The target is a tetratricopeptide (TPR) repeat protein from Allocatelliglobosispora scoriae, and the sequence shown may be one domain of it. TPR proteins are built from stacked helices that often serve as docking surfaces for other proteins.

Target sequence: MLQDLGRAGEAEPLLRRALAINEQVHGPGHPDIAIRLSNLALVLRDLGRAADAEPLLGRALAINEQVHGPDHPAVAISLGNLATVLYDLGRYGEAEPLLGRVEDIRRRGKAS

The binder is a 73-residue minibinder, a small bundle of helices.

Starting design: SKKERRLKRLFAVLVIMYEEGGMSFESLKKDIKKYLKKMGIPSEDFLKFLEIASKSGDEDKKEAAKAMIKILQ

In silico complex, binder last:
């Protein structure tokens, strides 16, 4: 893992290249794409570019919902990541329904 | 209350992000301080919430609360 903002800046182009390759190999709706999008979004967030991270996390959420269904733990992770970016942007009201969904999914998984 | 709801939501966001994504203490420290400042919440208020959370709830949330307390001391 890169240790500072300079290392995060070096990581971004590598992660974009990996994403592009993965899209070519697997197609744009594959669950590995959602993982790649989330990793790139985290790097962009570390660089102070939350606005650039938001659409990537929106894509990751859509992929995970399609592949796994709306109540899967991967969807909760994507929702939480998107809510975090919305918090960076000061958009707390928009994050609220996402956090509600996360809580519902996690409660359901723990109720066994 | 509105303040209690905001603290609960902030905690939930931080737990999800750092529980799922290979936690960095420096990143967590920055996020807590950033959000408390932006939201106008004194760190003492979040510490009080965290002390309760560190003793109740599930083990994942307890561990996250303890880590955040250590950061804010």
């Amino acid at each position: 893992m890169l240790q500072d903002l300079g290392r995060a800046g070096e990581a971004e182009p590598l992660l974009r290249r990996a994403l592009a390759i993965n899209e070519q190999v697997h197609g744009p709706g594959h669950p590995d794409i959602a993982i790649r999008l989330s990793n790139l979004a985290l790097v962009l967030r570390d660089l102070g570019r939350a606005a650039d991270a938001e659409p990537l996390l929106g894509r990751a959420l859509a992929i995970n919902e399609q592949v796994h269904g709306p109540d899967h733990p991967a969807v909760a992770i994507s929702l939480g990541n998107l809510a975090t970016v919305l918090y960076d942007l000061g958009r707390y009201g928009e994050a609220e329904p996402l956090l509600g969904r996360v809580e519902d999914i996690r409660r359901r998984g723990k109720a066994s | 209350s509105k303040k209690e709801r905001r603290l609960k939501r902030l905690f939930a966001v931080l737990v999800i992000m750092y529980e799922e994504g290979g936690m960095s203490f420096e990143s967590l420290k920055k996020d807590i301080k950033k959000y408390l400042k932006k939201m106008g919440i004194p760190s003492e208020d979040f510490l009080k919430f965290l002390e309760i959370a560190s003793k109740s709830g599930d083990e994942d949330k307890k561990e996250a609360a303890k880590a955040m307390i250590k950061i804010l001391q």

The binder lays its first two helices against the target. On helix 1, Leu10, Val13, Ile16 and Met17 form a greasy stripe over the target's Gly80, Thr84, Tyr87, Leu99 and Val102. Charged residues flank it: the binder's Arg9 pairs with the target's Glu96, and Glu19 with Arg106. On helix 2, Asp31 pairs with the target's Arg45 and Lys34 with Asp88, while Tyr35 hydrogen-bonds to both of those target residues and packs on Tyr87. Lys38 reaches the backbone of the target's Asp88, and Met39 rests on Tyr87 and Tyr92. At the far edge, Asp58 pairs with Lys110 and Lys61 with Glu103.

Each candidate below carries one or more swaps, made on the best sequence so far, called the parent sequence. Both the structures and the changes in binding are predictions; nothing here was measured.

### Candidate 1: Leu10Ile and Tyr35Phe

Both swaps are conservative. Leu10, on helix 1, packs on the target's Tyr87. Tyr35, on helix 2, packs on Tyr87 and Asp88 and hydrogen-bonds to Arg45, Asp88 and the backbone of Thr84. Phenylalanine keeps the ring but drops the hydroxyl.

Against the target, the Leu10Ile and Tyr35Phe variant is predicted to perform worse than the parent sequence, which stays unchanged. The model doesn't place either new side chain reliably. A likely contributor is the missing hydroxyl, since phenylalanine's side chain can't hydrogen-bond to Arg45 or Asp88, but the two swaps can't be separated.

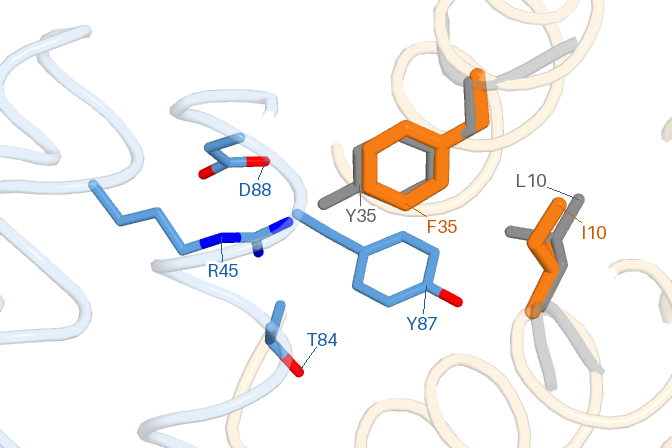
Close-up of Tyr35Phe and Leu10Ile laid onto the earlier design's pose, with the old side chains in gray, the new ones in orange and the target's Arg45, Thr84, Tyr87 and Asp88 in blue. In every panel, a dashed line is a polar contact in that particular model; the text counts only contacts that most of the models share.

### Candidate 2: Glu20Leu and Tyr35Glu

Glu20, on helix 1, only grazes the target's Ile77 and Arg106. Tyr35 is the same well-connected residue as before, and here it gives up its ring for a negative charge.

With Glu20Leu and Tyr35Glu, the binder is predicted to bind the target less avidly, so neither swap is kept. The new side chains have no dependable position in the model. One plausible reason is that glutamate can't replace the ring's packing on Tyr87 and brings a negative charge near the target's Asp88.

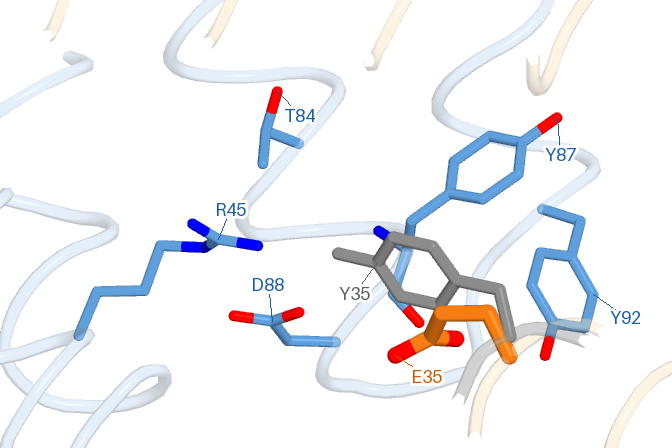
Close-up of Tyr35Glu laid onto the earlier design's pose, with the target's Arg45, Thr84, Tyr87, Asp88 and Tyr92.

### Candidate 3: Met39Gln and Asp58Tyr

Met39, on helix 2, packs on the target's Tyr87 and Tyr92. Asp58, in a loop, forms a salt bridge with Lys110. One swap makes a greasy residue polar; the other trades a charge for an aromatic ring.

Upon Met39Gln and Asp58Tyr, the complex with the target is expected to form about as readily as before. With no gain, the parent sequence stands. Neither new side chain is modelled clearly enough to read its contacts, so they don't explain the result. It may be that neither original contact matters much, or that a loss and a gain cancel.

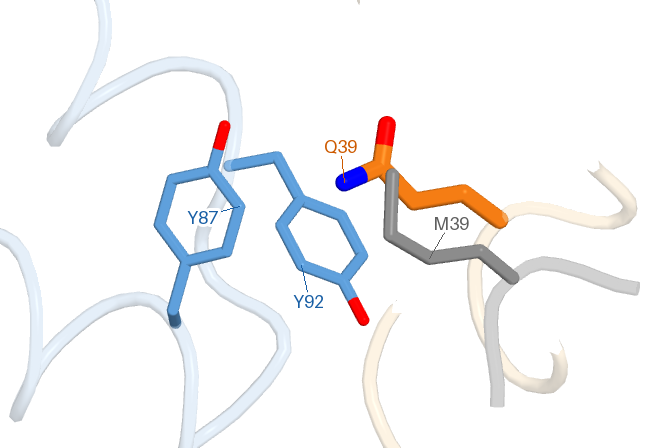
Close-up of Met39Gln, with the target's Tyr87 and Tyr92.

### Candidate 4: Leu10Ala, Val15Ala and Glu20Asp

All three swaps shorten side chains on helix 1. Leu10 packs on the target's Tyr87, Val15 lies at the margin near Arg106, and Glu20 makes slight contact with Ile77 and Arg106.

Against the target, this triple variant is predicted to perform worse than the parent sequence, and none of its swaps is carried forward. The model gives no trustworthy placement for the three new residues. Alanine at position 10 has less greasy surface to offer Tyr87, which probably contributes, though the share of each swap is unknown.

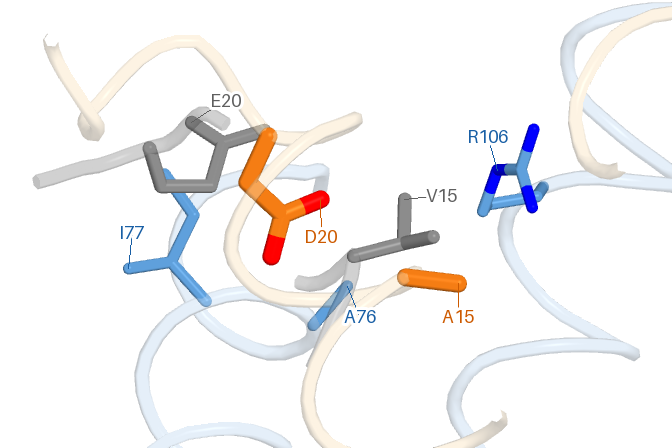
Close-up of Glu20Asp and Val15Ala, with the target's Ala76, Ile77 and Arg106.

### Candidate 5: Met39Arg

Met39 comes up again, this time alone. Its packing on the target's Tyr87 and Tyr92 is now put to a long, positively charged side chain.

With Met39Arg, the binder is predicted to bind the target just as before, and the parent sequence keeps its methionine. Arg39 packs on Tyr92 and hydrogen-bonds to Tyr87. A likely reading is that arginine's long chain still covers the aromatic surface while its polar end finds a partner, so little is lost or gained.

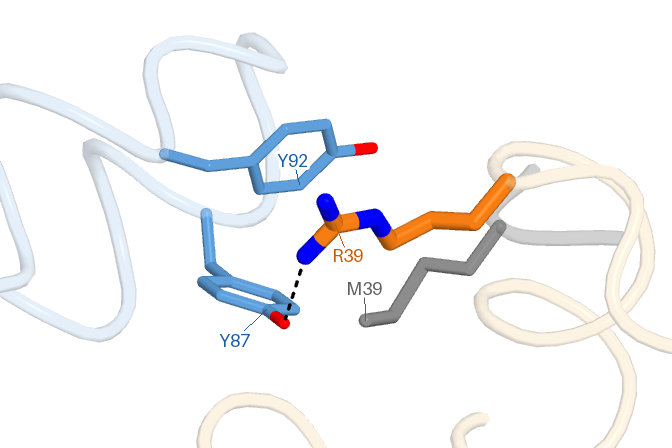
Close-up of Met39Arg, with the target's Tyr87 and Tyr92.

### Candidate 6: Ile16Lys

Ile16 sits in the greasy stripe of helix 1, packed on the target's Gly80 and Val102. Lysine is longer and carries a positive charge.

Upon Ile16Lys, the complex with the target is expected to form less readily, so isoleucine stays. Lys16 has no settled position in the model. The probable cause is the cost of bringing a charge into a nonpolar contact.

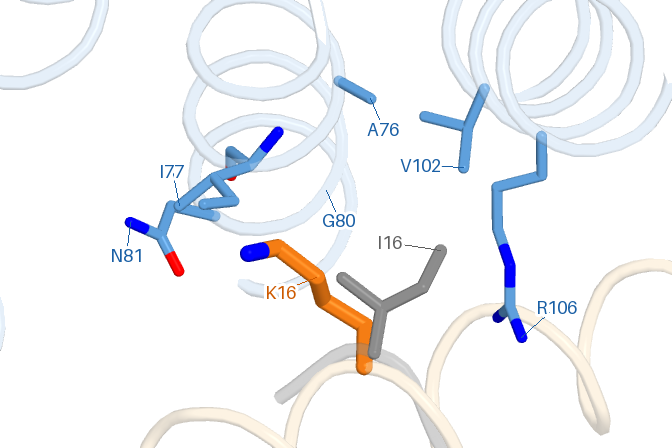
Close-up of Ile16Lys, with the target's Ala76, Ile77, Gly80, Asn81, Val102 and Arg106.

### Candidate 7: Met17Glu and Tyr35Gln

Met17, on helix 1, packs on the target's Thr84. Tyr35 again supplies its ring to Tyr87 and its hydrogen bonds to Arg45, Asp88 and the backbone of Thr84. Glutamine is polar but has no ring.

Against the target, the Met17Glu and Tyr35Gln variant is predicted to perform worse than the parent sequence, which is retained. Neither replacement is placed with confidence. Both swaps remove nonpolar surface, a reasonable explanation for the loss, but the pair doesn't show which matters more.

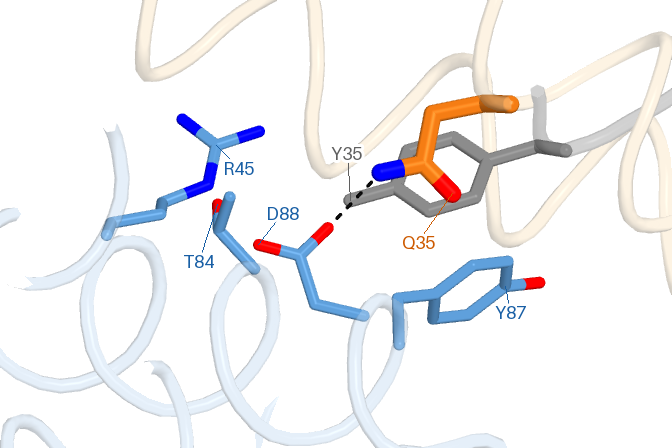
Close-up of Tyr35Gln, with the target's Arg45, Thr84, Tyr87 and Asp88.

### Candidate 8: Arg5Phe, Glu20Gln and Lys34Asp

Arg5, near the start of helix 1, lies close to the target's Glu96 with little real contact. Glu20 is similarly marginal beside Ile77 and Arg106. Lys34, on helix 2, forms a salt bridge with Asp88, although it also sits near the positive Arg45.

With these three swaps, the binder is predicted to bind the target less avidly, and all three are dropped. The new side chains can't be located reliably. Lys34Asp reverses a charge that faces Asp88, so repulsion there is a likely factor; the other two swaps can't be judged from this combination.

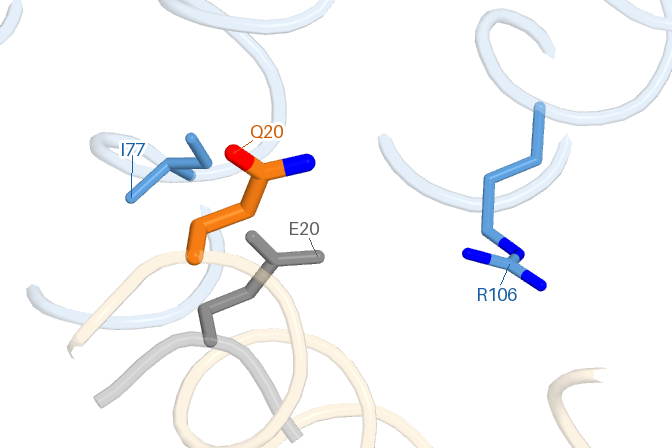
Close-up of Glu20Gln, with the target's Ile77 and Arg106.

### Candidate 9: Arg5Gln and Lys34Pro

The same two positions, 5 and 34, change again. Arg5 loses its charge near the target's Glu96, and Lys34, the partner of Asp88, becomes proline in the middle of helix 2.

Upon Arg5Gln and Lys34Pro, the complex with the target is expected to form less readily, and the parent sequence is unchanged. The model is unsure of both new residues. Proline fits poorly inside a helix and can't form the salt bridge to Asp88, so Lys34Pro is a plausible source of trouble, though not a proven one.

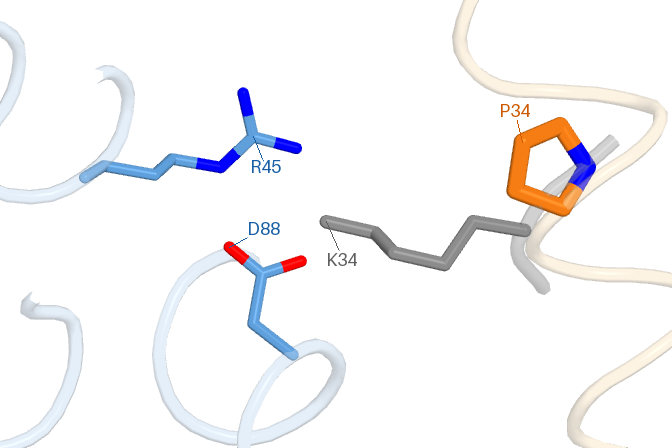
Close-up of Lys34Pro, with the target's Arg45 and Asp88.

### Candidate 10: Met17Ile and Glu20Gln

Met17 packs on the target's Thr84, and Glu20 touches Ile77 and Arg106 only lightly. The first swap exchanges one greasy side chain for a branched one; the second removes a negative charge but keeps a similar length.

Against the target, the Met17Ile and Glu20Gln variant is predicted to perform far better than the parent sequence. Both swaps are carried forward, and this becomes the new parent sequence. Ile17 still packs on Thr84, while Gln20 gains a hydrogen bond to Asn81. That new polar contact may help, but the swaps arrive together and the credit can't be divided.

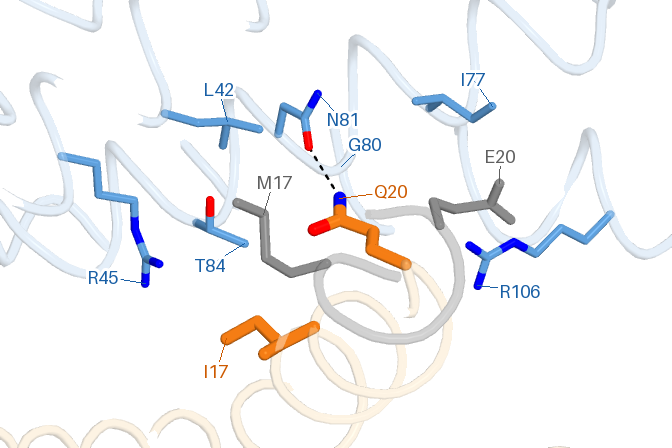
Close-up of Met17Ile and Glu20Gln, with the target's Leu42, Arg45, Ile77, Gly80, Asn81, Thr84 and Arg106.

### Candidate 11: Val13Gln

Val13 sits mid-stripe on helix 1, packed on the target's Thr84 and Tyr87. Glutamine is longer and polar.

With Val13Gln, the binder is predicted to bind the target far less avidly, so valine stays. Yet Gln13 has plenty of contacts: it packs on Ala83, Tyr87 and Leu99 and hydrogen-bonds to Thr84. The likely lesson is that one hydrogen bond doesn't repay the cost of burying a polar group among nonpolar neighbors.

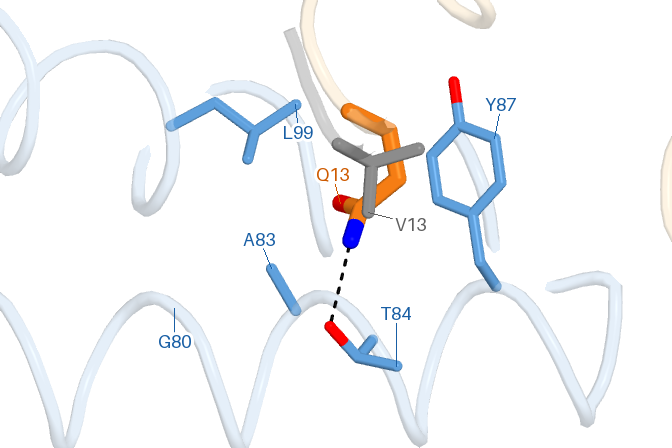
Close-up of Val13Gln, with the target's Gly80, Ala83, Thr84, Tyr87 and Leu99.

### Candidate 12: Arg5Lys, Glu19Tyr and Asp31Val

Arg5 lies near the target's Glu96. Glu19, on helix 1, forms a salt bridge with Arg106, and Asp31, on helix 2, forms one with Arg45. The last two swaps replace acids with uncharged residues.

Upon these three swaps, the complex with the target is expected to form less readily, and none is adopted. The replacements hold no steady contact with the target. Gln20 picks up a hydrogen bond to Arg45, but Tyr35 loses its own. Giving up two negative charges that face target arginines probably hurts, though their separate effects remain unknown.

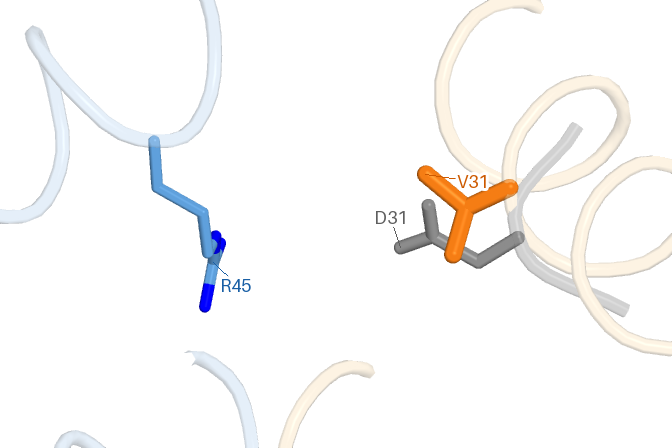
Close-up of Asp31Val, with the target's Arg45.

### Candidate 13: Asp31Trp and Lys38Arg

Asp31 is the salt-bridge partner of the target's Arg45. Lys38, further along helix 2, hydrogen-bonds to the backbone of Asp88. Tryptophan is large and uncharged; arginine keeps lysine's positive charge.

Against the target, the Asp31Trp and Lys38Arg variant is predicted to perform far worse than the parent sequence, which remains in place. Neither new side chain settles into a clear position. Losing the acid opposite Arg45 is a likely part of the problem, but the role of Lys38Arg is open.

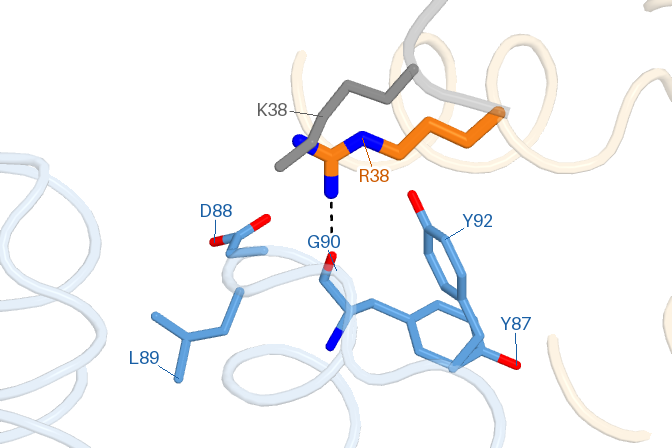
Close-up of Lys38Arg, with the target's Tyr87, Asp88, Leu89, Gly90 and Tyr92.

### Candidate 14: Ile17Leu

Ile17, inherited from the current parent sequence, packs on the target's Thr84. Leucine is equally greasy and the same size, but branches at a different point.

With Ile17Leu, the binder is predicted to bind the target less avidly, and isoleucine is kept. Leu17 still packs on Thr84, and at a distance the binder's Lys61 now comes near the like-charged Arg106. These contacts don't fully explain the loss; a difference in side-chain shape is one possibility.

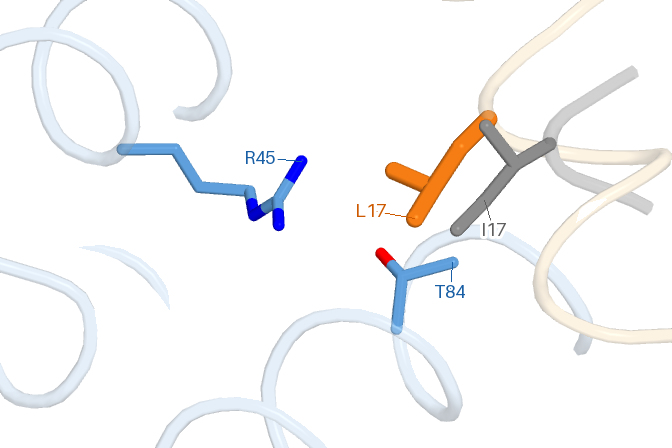
Close-up of Ile17Leu, with the target's Arg45 and Thr84.

### Candidate 15: Tyr35Thr

This swap tests position 35 by itself. In the parent sequence, Tyr35 packs on the target's Tyr87 and hydrogen-bonds to Arg45 and Asp88. Threonine keeps a hydroxyl but is much smaller and has no ring.

Upon Tyr35Thr, the complex with the target is expected to form far less readily, so tyrosine stays. Thr35 has no well-defined pose. The likely reason is lost size and aromatic surface, which a hydroxyl alone can't make good.

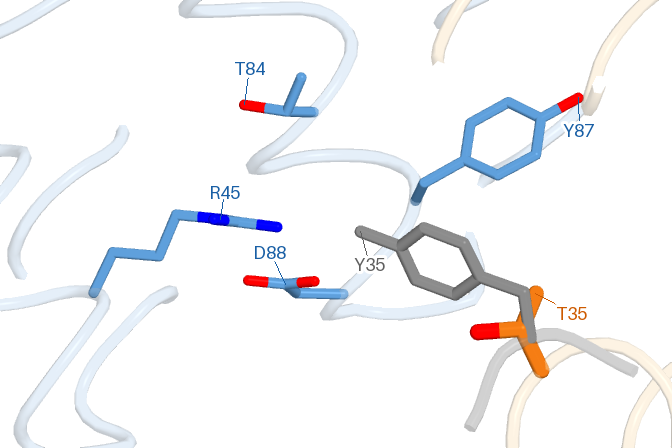
Close-up of Tyr35Thr laid onto the earlier design's pose, with the target's Arg45, Thr84, Tyr87 and Asp88.

### Candidate 16: Ile16Glu and Asp58Ser

Ile16 now packs on the target's Gly80 and Thr84, and Asp58 holds its salt bridge with Lys110. One swap adds a negative charge to the greasy stripe; the other removes one from the edge.

Against the target, the Ile16Glu and Asp58Ser variant is predicted to perform far worse than the parent sequence, and both swaps are discarded. Neither residue is positioned reliably. A charge at position 16 is the likelier culprit, since lysine there also fares worse on its own, but the lost salt bridge may add to it.

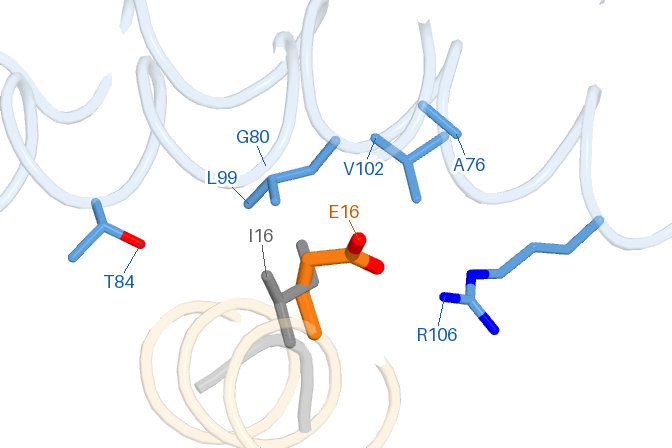
Close-up of Ile16Glu, with the target's Ala76, Gly80, Thr84, Leu99, Val102 and Arg106.

### Candidate 17: Arg9Asn

Arg9, on helix 1, packs on the target's Glu96 and forms a salt bridge with it. Asparagine is shorter and neutral, so it gives up that charge pairing.

With Arg9Asn, the binder is predicted to bind the target far more avidly. The swap is carried forward into a new parent sequence. Asn9 packs on Leu99, and the binder's Arg5 now packs on Glu96. A reasonable inference is that Arg5 takes over the positive role beside Glu96, making the charge at position 9 dispensable.

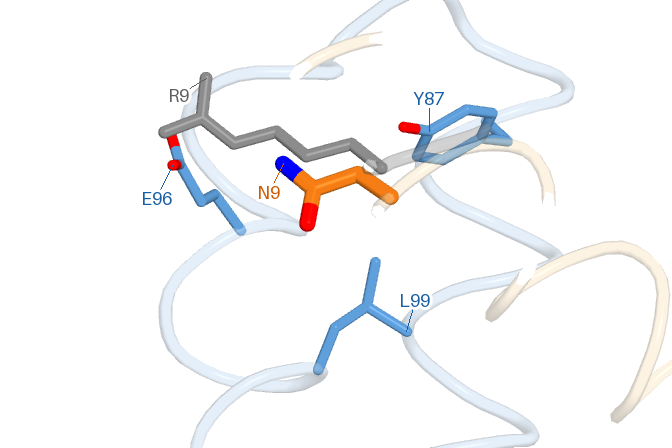
Close-up of Arg9Asn, with the target's Tyr87, Glu96 and Leu99.

### Candidate 18: Met23Lys, Ser27Glu and Asp31Glu

Met23, in the loop after helix 1, and Ser27, on helix 2, have no steady contact with the target. Asp31 pairs with Arg45 but also sits near the like-charged Asp88. Its swap keeps the charge and lengthens the side chain.

Upon these three swaps, the complex with the target is expected to form more readily, and all three join the parent sequence. Lys23 forms a salt bridge with Asp46, despite lying near Arg45. Glu31 keeps the bridge to Arg45, and Glu27 still touches nothing steadily. The new charge pair at Lys23 may help, but no single swap can claim the gain.

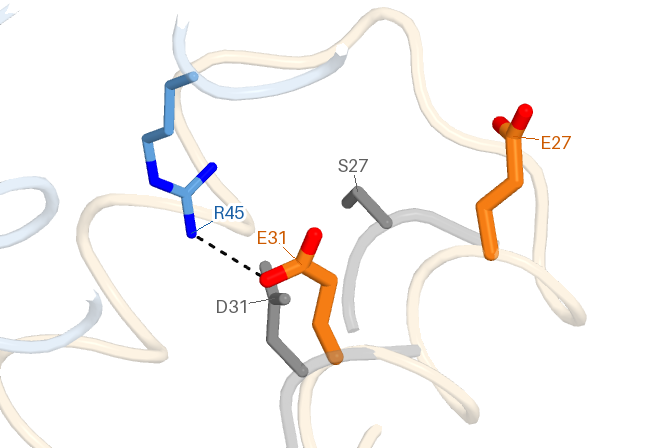
Close-up of Asp31Glu and Ser27Glu, with the target's Arg45.

### The final design

The last candidate is the overall best, and it is predicted to bind far better than the starting design. It carries Arg9Asn, Met17Ile, Glu20Gln, Met23Lys, Ser27Glu and Asp31Glu.

Final design: SKKERRLKNLFAVLVIIYEQGGKSFEELKKEIKKYLKKMGIPSEDFLKFLEIASKSGDEDKKEAAKAMIKILQ

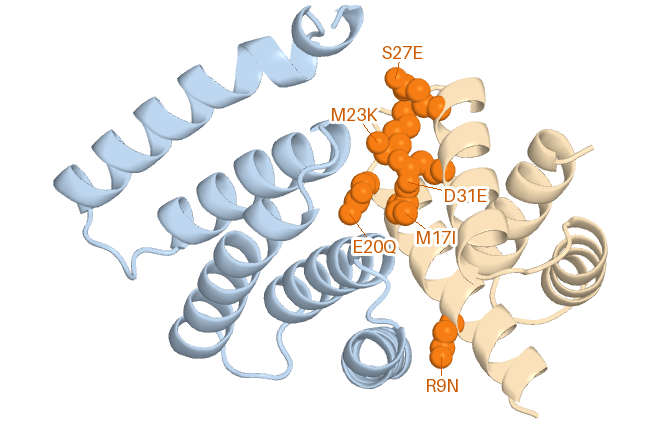
The whole final complex, with the target in pale blue, the binder in pale orange and the side chains that differ from the start as orange spheres.

### What this target wants from a binder

The predictions favor a nonpolar stripe on helix 1, facing the target's Gly80, Thr84, Tyr87 and Leu99. Positions 13 and 16 should stay greasy: glutamine at 13 and lysine at 16 each do harm alone. Position 17 favors isoleucine over leucine. Leucine at 10 is best kept, though its replacements were only tried in company.

On helix 2, Tyr35 is central. It offers a ring to Tyr87 and hydrogen bonds to Arg45 and Asp88, and every replacement tried comes out worse, threonine by itself among them. Around it, charges should complement the target: an acid at 31 for Arg45 and a lysine at 34 for Asp88. The support for these two is less direct, because their swaps always came with others.

Near Glu96, one well-placed arginine at position 5 seems to suffice, with a small neutral asparagine at 9. Glutamine at 20, facing Asn81, and lysine at 23, facing Asp46, belong to favorable combinations but aren't proven alone. Position 39 is forgiving, accepting arginine without a predicted loss.

What to avoid, then, is polar or charged groups in the greasy stripe, loss of the tyrosine at 35, and like charges set against Arg45 or Asp88 without an opposite partner nearby.